# Designing a nanobody against holo-[acyl-carrier-protein] synthase

How does a binder hold a surface where flexible, charged side chains lie beside exposed hydrophobic ones? Charges need partners when they give up water, while nonpolar groups need a close fit. This is the problem posed by a largely helical site on holo-[acyl-carrier-protein] synthase from Treponema pallidum.

The target sequence is: MIIGVGIDIVEIERFVSWTHNVRLLRRFFHQEEIVDFFKNHMRAQFLATRFAAKEAFGKALGTGLRNMELRNIRVCQNGWGKPRLEVYGAAQAMLAATGGTHIQVSLTHEREVASAIVIIEGEPL

The starting nanobody, 120 residues long, is: QVQLQESGGGLVQPGGSLRLSCAASGLISRNNLMSWYRQAPGKERELVATTISGETVIQYADSVKGRFTISRDNAKNTVSLQMNSLKPEDTAVYYCNLDGSNNNGAVDYWGQGTQVTVSS

Here is the predicted structure of the unmutated complex.
């Protein structure tokens, strides 16, 4: 069953100054997302799409991101670049509290904006 | 599981140089962020420099820019901080940091620190 759906859009320009700011990178992104960011040539849109995915997750939960560390909501890619979300800590606890068991995610960007959609699947509590 | 050991601290006169080294052991990615932080007595710990590889420097603190150089040797799992033109305000304990993760999410690994004293 679909428990929740979230969508978010952000301006890529917001993230240009983040690309060389360790405090912001470590505040909002998982260590493996930071590694992938550097492999992606430090592009601001990479940060923007991942940030949008975390916001979309909060909307799909229906609670927003209150009491969560955004670096514990991680966008992962497989060998073909298909994204998925992994969640840890408080984010994992909140997912379980909704009856959520699976997370679907899609990311996109254009020149000025990045967007993500998140679908939480499971059994409603 | 990750251990960090700093070395190379000591006493130096203003204008002098020191080279700090941090050896990392355990299961680590060669592409983890590695940083030097410092903490002076009565002050908060502050970022000094961060790199992900020996050729990619992410950030220097403004107060050390042009004087300090961070480098990383992935083959030896070491990160170094070359500190030139040292000033009394550089006096602090310098900590090595590795930005890692485990099954519970993001985790910081810290060394024990090495004292740097710049004394006139």
């Amino acid at each position: 069953m679909i428990i929740g759906v979230g969508i978010d859009i952000v301006e890529i320009e917001r993230f240009v100054s983040w690309t060389h700011n360790v405090r912001l990178l470590r505040r909002f992104f998982h260590q493996e997302e930071i590694v992938d960011f550097f492999k992606n040539h430090m592009r601001a849109q990479f940060l923007a799409t991942r940030f949008a995915a975390k916001e979309a997750f909060g909307k799909a939960l229906g609670t927003g991101l209150r009491n969560m560390e955004l670096r514990n909501i991680r966008v992962c890619q497989n060998g073909w670049g298909k994204p998925r979300l992994e969640v840890y800590g408080a984010a994992q606890a909140m997912l379980a509290a909704t009856g959520g068991t699976h997370i679907q995610v899609s990311l996109t960007h254009e020149r000025e904006v990045a967007s993500a959609i998140v679908i939480i699947e499971g059994e409603p509590l | 599981q990750v251990q960090l050991q700093e070395s190379g601290g000591g006493l130096v006169q203003p204008g002098g140089s020191l080279r700090l080294s941090c050896a990392a052991s355990g299961l680590i990615s060669r592409n983890n962020l590695m940083s030097w932080y410092r903490q002076a007595p009565g002050k908060e710990r502050e970022l000094v420099a961060t790199t992900i590889s020996g050729e990619t420097v992410i950030q220097y603190a403004d107060s050390v820019k042009g004087r300090f150089t961070i480098s990383r040797d992935n083959a030896k799992n070491t990160v170094s901080l070359q500190m030139n033109s040292l000033k009394p305000e550089d006096t602090a304990v310098y900590y090595c940091n590795l930005d890692g993760s485990n099954n519970n999410g993001a985790v910081d690994y810290w060394g024990q620190g090495t004292q740097v004293t710049v004394s006139s």

All structures and outcomes here are computed predictions, unconfirmed by experiment. Numbering runs sequentially along each chain and follows no antibody scheme.

At the start, the binder's CDR2 lies against target Val22, Val35 and Phe38. Target Arg26 meets binder Leu33, Tyr37, Asn97, Asp99 and Asp108, and CDR3 also reaches target Gln31, Arg71 and Asn72. Each round alters the best design so far, which we call the reference.

1. Would G54D with I58L strengthen the binder's grip? Yes, predicted binding strengthens, and both changes enter the reference. In CDR2, position 54 has no lasting target contact before or after. Binder Ile58 rests against target Val22 and Phe38, whereas Leu58 favors Phe38. Binder Ile52 leaves target Val35, while CDR1 gains contacts with target Gln31 and Glu32. Leucine's different branching may help the loops settle, but we cannot credit either change alone.

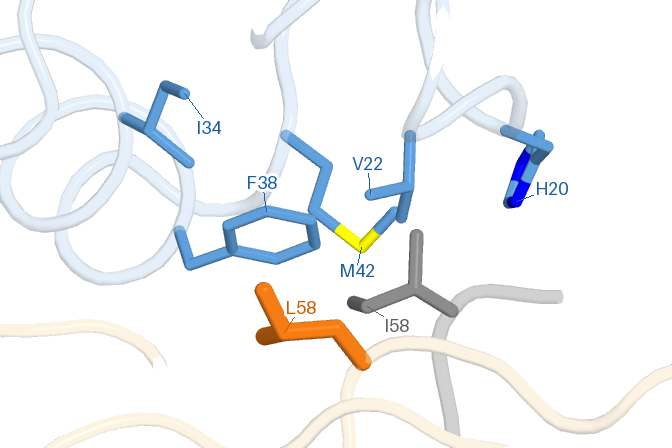
I58L near target Val22, Ile34 and Phe38, with the old side chain gray, the new one orange and target residues blue. Throughout, dashed lines are the polar contacts of just the one model drawn; the text goes by what most predictions agree on, which may be fewer bonds.

2. After D108E, does binding go down? No, it is predicted to go up, and Glu108 is kept. This CDR3 position retains its salt bridge to target Arg26, and the backbone of binder Gly100 gains a hydrogen bond to target Gln31. The extra methylene plausibly lets the charges pair while the loop sits more comfortably.

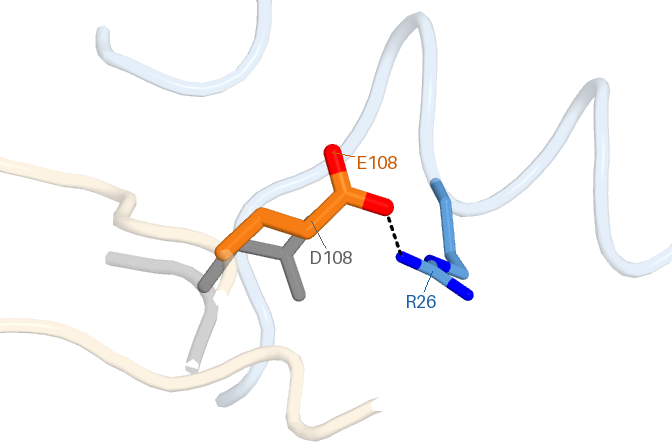
D108E beside target Arg26.

3. Does D99Y make the association less stable? No, computed stability is about the same, and the reference keeps Asp99. The CDR3 aspartate forms salt bridges with target Arg26 and Arg71. Tyrosine gives these up but lies against those arginines, Gln31 and Ile34, and hydrogen-bonds to the backbone of target Phe29. Binder Glu108 also picks up target Arg71, so the gains seem to offset the losses.

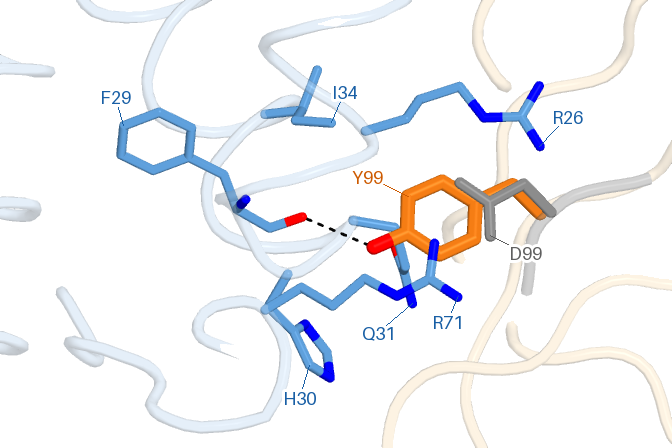
D99Y among target Arg26, Phe29, Gln31, Ile34 and Arg71.

4. Would S101T tighten the grip? No, the modelled grip weakens, so Ser101 stays. Either residue at this CDR3 position only grazes target His30 and Gln31, but with threonine the backbone bond from binder Gly100 to target Gln31 disappears. Branching close to the backbone may disturb the loop.

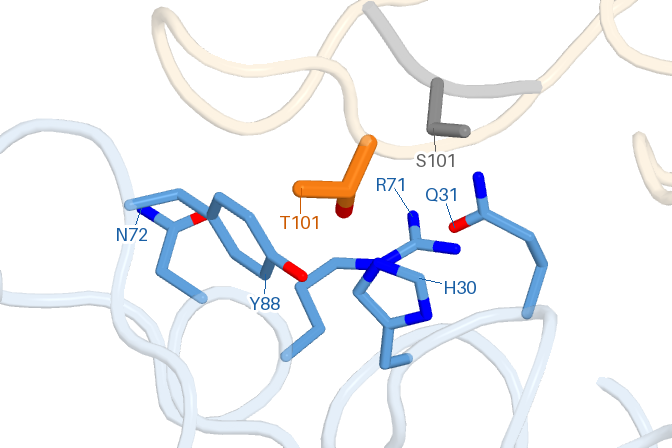
S101T near target His30, Gln31, Arg71 and Asn72.

5. With G100N, does binding fall? Yes, predicted binding falls, and Gly100 stays. Both versions of this CDR3 residue bond to target Gln31 through the backbone, so the contacts leave the loss unexplained. Perhaps the loop prefers backbone angles that come easily to glycine.

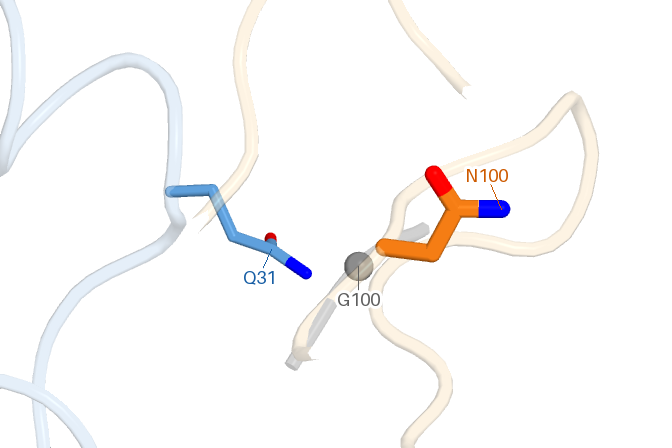
G100N beside target Gln31.

6. Does G105S destabilize the complex? Yes, the modelled complex is less stable, and the change is dropped. Gly105 in CDR3 only brushes target Asn72 and Tyr88. Serine adds a hydrogen bond to that asparagine, while binder Asn104 gains contacts with target His30 and Tyr88. These gains do not explain the result, though a new hydrogen bond need not repay the cost of shedding water.

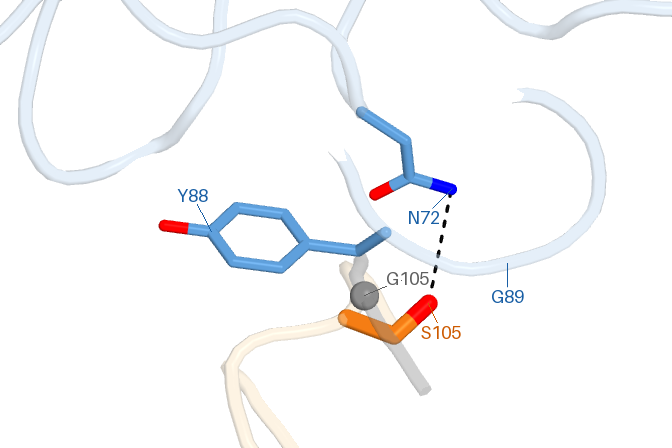
G105S near target Asn72, Tyr88 and Gly89.

7. Would E55G with G105I strengthen the hold? Yes, the predicted hold is stronger, and both are carried forward. Position 55 in CDR2 has no persistent target contact in either form. Binder Ile105 reaches target Gly89, and binder Asn104 again engages target His30 and Tyr88. A nonpolar side chain may suit the exposed backbone around a target glycine, though this round cannot separate the changes.

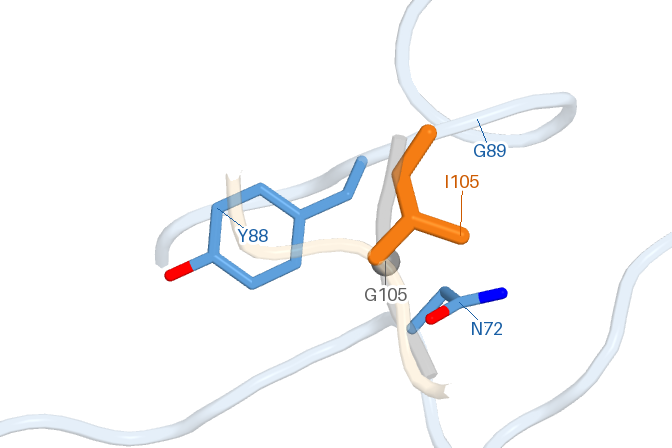
G105I near target Asn72, Tyr88 and Gly89.

8. After N32L and A106V, does binding drop? Yes, predicted binding drops sharply, and the reference stands. In CDR1, Leu32 meets target Gln31, Glu32 and Val35, where asparagine has no steady partner. In CDR3, Val106 keeps alanine's contacts with target Arg71 and Asn72 and adds His30 and Gln31. However, binder Asp99 loses its packing against target Arg26 and its hydrogen bond to target Gln31, suggesting crowding around that glutamine in this pose.

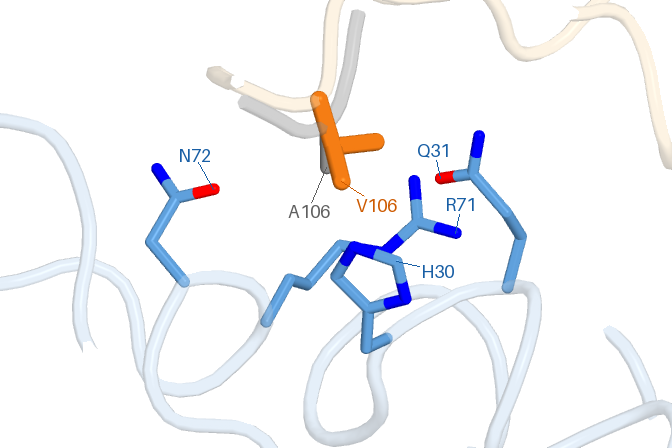
A106V among target His30, Gln31, Arg71 and Asn72.

9. Does I105G make the association less stable? Yes, computed stability declines, so Ile105 stays. The packing against target Gly89 goes, along with the hydrogen bonds from binder Asp99 to target Gln31 and from binder Asn104 to target His30. A new bond from binder Ser101 to target Gln31 apparently cannot compensate. This reversal isolates isoleucine as helpful in the present reference.

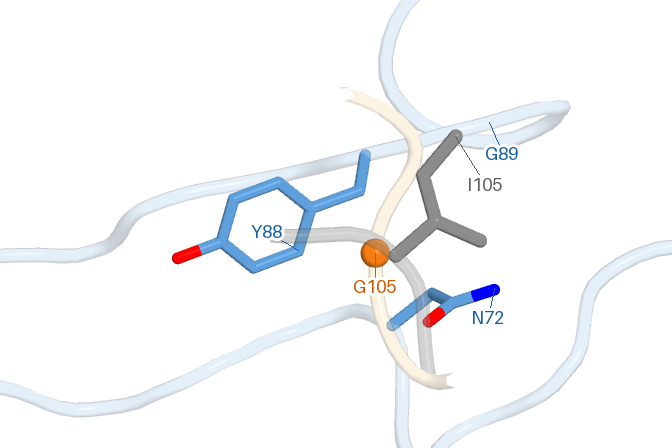
I105G near target Asn72, Tyr88 and Gly89.

10. Would D99N, G100Q, N104Y and I105L together improve the grip? No, the predicted grip is far weaker, and none is kept. The original CDR3 residues contact target Arg26, His30, Gln31, Arg71, Tyr88 and Gly89. The variant cannot be placed reliably, so its contacts are unknown. Removing a charge while enlarging a glycine may be costly, but no single change can be blamed.

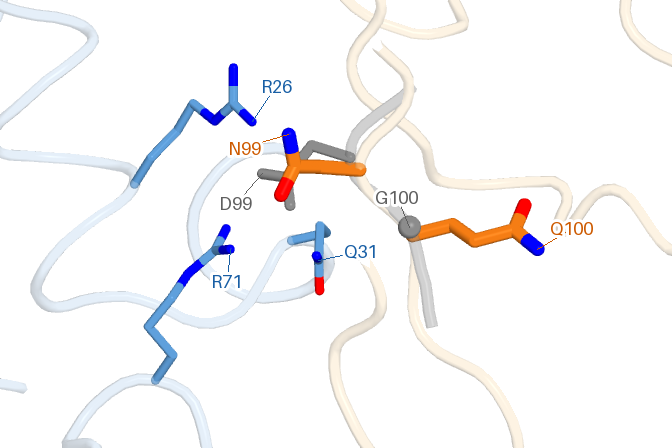
D99N and G100Q laid onto the reference pose, near target Arg26, Gln31 and Arg71.

11. Following T50F and A106H, does binding go down? Yes, steeply in the prediction, and both are discarded. In CDR2, Phe50 adds target Phe38 to threonine's contact with target Val22. In CDR3, His106 hydrogen-bonds to target Arg71 but loses alanine's backbone bond to target Asn72. Binder Asp54 gains a salt bridge to target Lys39, while binder Leu33 leaves target Arg26. The rings may win their contacts by displacing more useful ones.

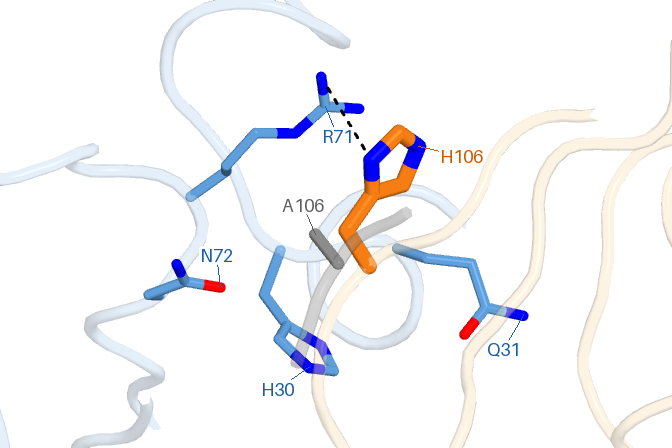
A106H among target His30, Gln31, Arg71 and Asn72.

12. Do L33P, T50I, D99G and G100A destabilize the complex? Yes, computed stability is far lower, and the reference is unchanged. These positions span all three CDRs and touch target Val22, Arg26, Gln31, Ile34 and Arg71. No trustworthy arrangement emerges for the variant. Losing binder Leu33 and Asp99 together plausibly strips target Arg26 of nonpolar cover and a countercharge.

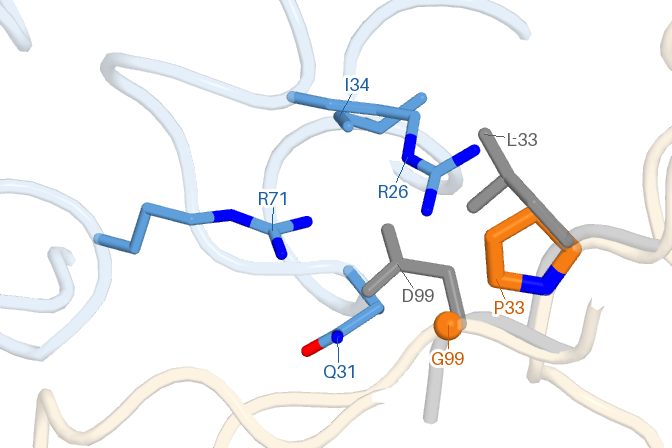
L33P and D99G laid onto the reference pose, near target Arg26, Gln31, Ile34 and Arg71.

13. Would I52W strengthen the hold? No, it greatly weakens the modelled hold and is dropped. Ile52 in CDR2 sits against target Phe38, whereas tryptophan lies on target Val35. Binder Asp99 also loses touch with target Gln31. The large indole probably fits poorly enough to disturb another loop.

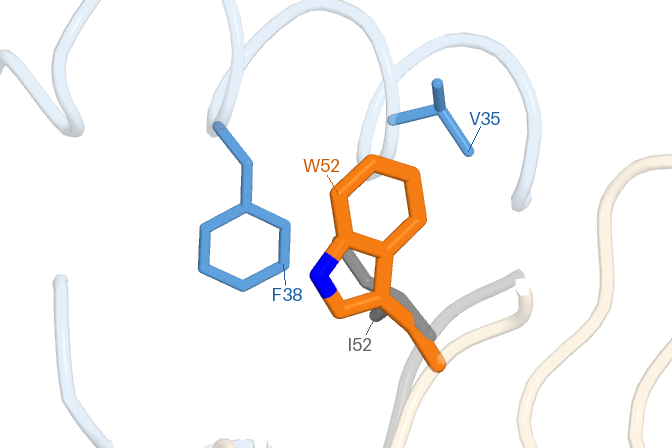
I52W beside target Val35 and Phe38.

14. After N32L, I52A, I105G and A106V, does binding fall? No, predicted binding rises, and all four enter the reference. The nanobody shifts on the target. Binder Leu32 now skims target Gln31, while binder Ala52 and Gly105 trade their predecessors' packing on target Phe38 and Gly89 for glancing contacts. Binder Val106 meets target Glu69 instead of Arg71 and keeps its backbone bond to target Asn72. Binder Asn31 moves its hydrogen bonding from target Glu32 to Gln31, and binder Thr50 bonds to target Arg26. Three of these changes fare badly in rounds 8 and 9. Shrinking position 52 may permit a pose that suits them, but I52A is never tested alone.

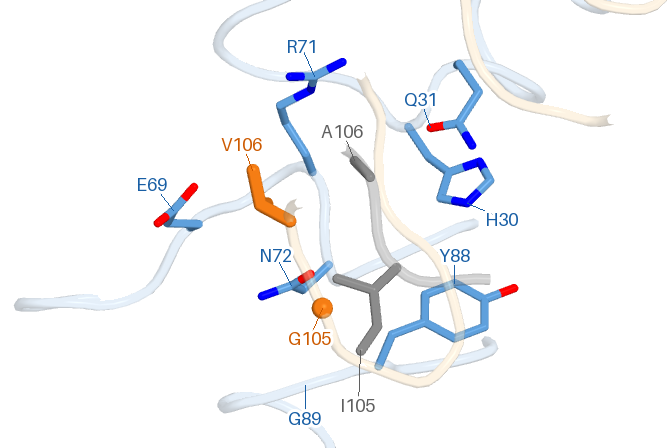
A106V and I105G near target Glu69, Arg71, Asn72, Tyr88 and Gly89.

15. Do N31F and N104P make the association less stable? Yes, it is predicted to be much less stable, and neither is kept. Asn31 in CDR1 hydrogen-bonds to target Gln31 and rests against target Glu32, while Asn104 in CDR3 scarcely reaches target Gly89. The variant has no dependable placement. Phenylalanine cannot replace an amide's hydrogen bonding and proline restricts the backbone, so either could contribute.

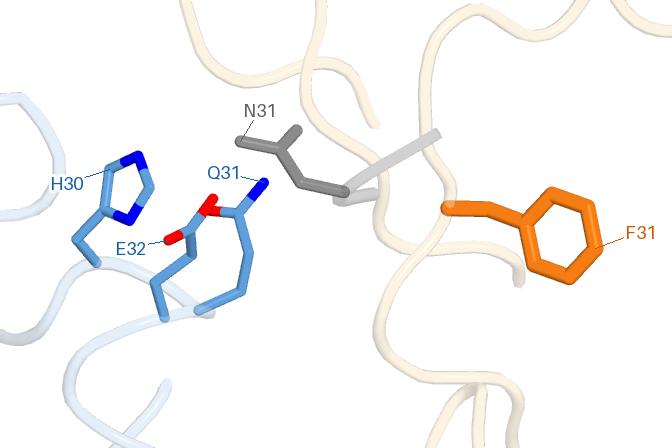
N31F near target His30, Gln31 and Glu32.

The best design comes from round 14 and is predicted to bind far better than the start. It carries N32L, I52A, G54D, E55G, I58L, A106V and D108E.

Its sequence is: QVQLQESGGGLVQPGGSLRLSCAASGLISRNLLMSWYRQAPGKERELVATTASDGTVLQYADSVKGRFTISRDNAKNTVSLQMNSLKPEDTAVYYCNLDGSNNNGVVEYWGQGTQVTVSS

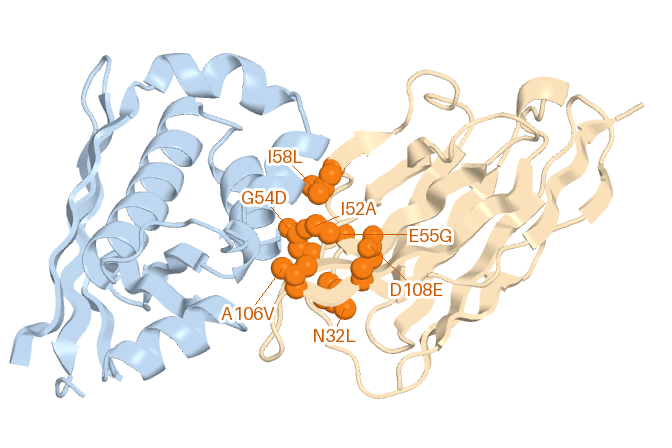
The final complex, with the target pale blue, the binder pale orange and side chains that differ from the start as orange spheres.

So what does this target want? The predictions favor a polar center with nonpolar support. Binder Asp99 pairs with target Arg26 and Arg71, although tyrosine does about as well in an earlier pose. Binder Leu33 and Thr50 give target Arg26 an aliphatic surface and a hydrogen bond. Glutamate is preferred to aspartate at binder position 108, though it is not among the final contacts.

Around this center, the predictions favor small polar side chains: binder Asn31 at target Gln31, binder Ser53 at target Glu32, and binder Ser101 at target His30, Gln31 and Asn72. Moderate bulk supplies the packing, with binder Thr56, Leu58 and Gln59 covering target Val22, Ile34 and Phe38, and binder Val106 meeting target Glu69 while its backbone holds target Asn72.

In the binder, the predictions discourage tryptophan at 52, asparagine at 100, threonine at 101 and serine at 105, as well as the tested combinations that replace Asn31, alter Asp99 and Gly100 together, or put rings at 50 and 106. They favor side chains that fit together over simply adding contacts, since a change that costs in one pose can belong to a better design in another.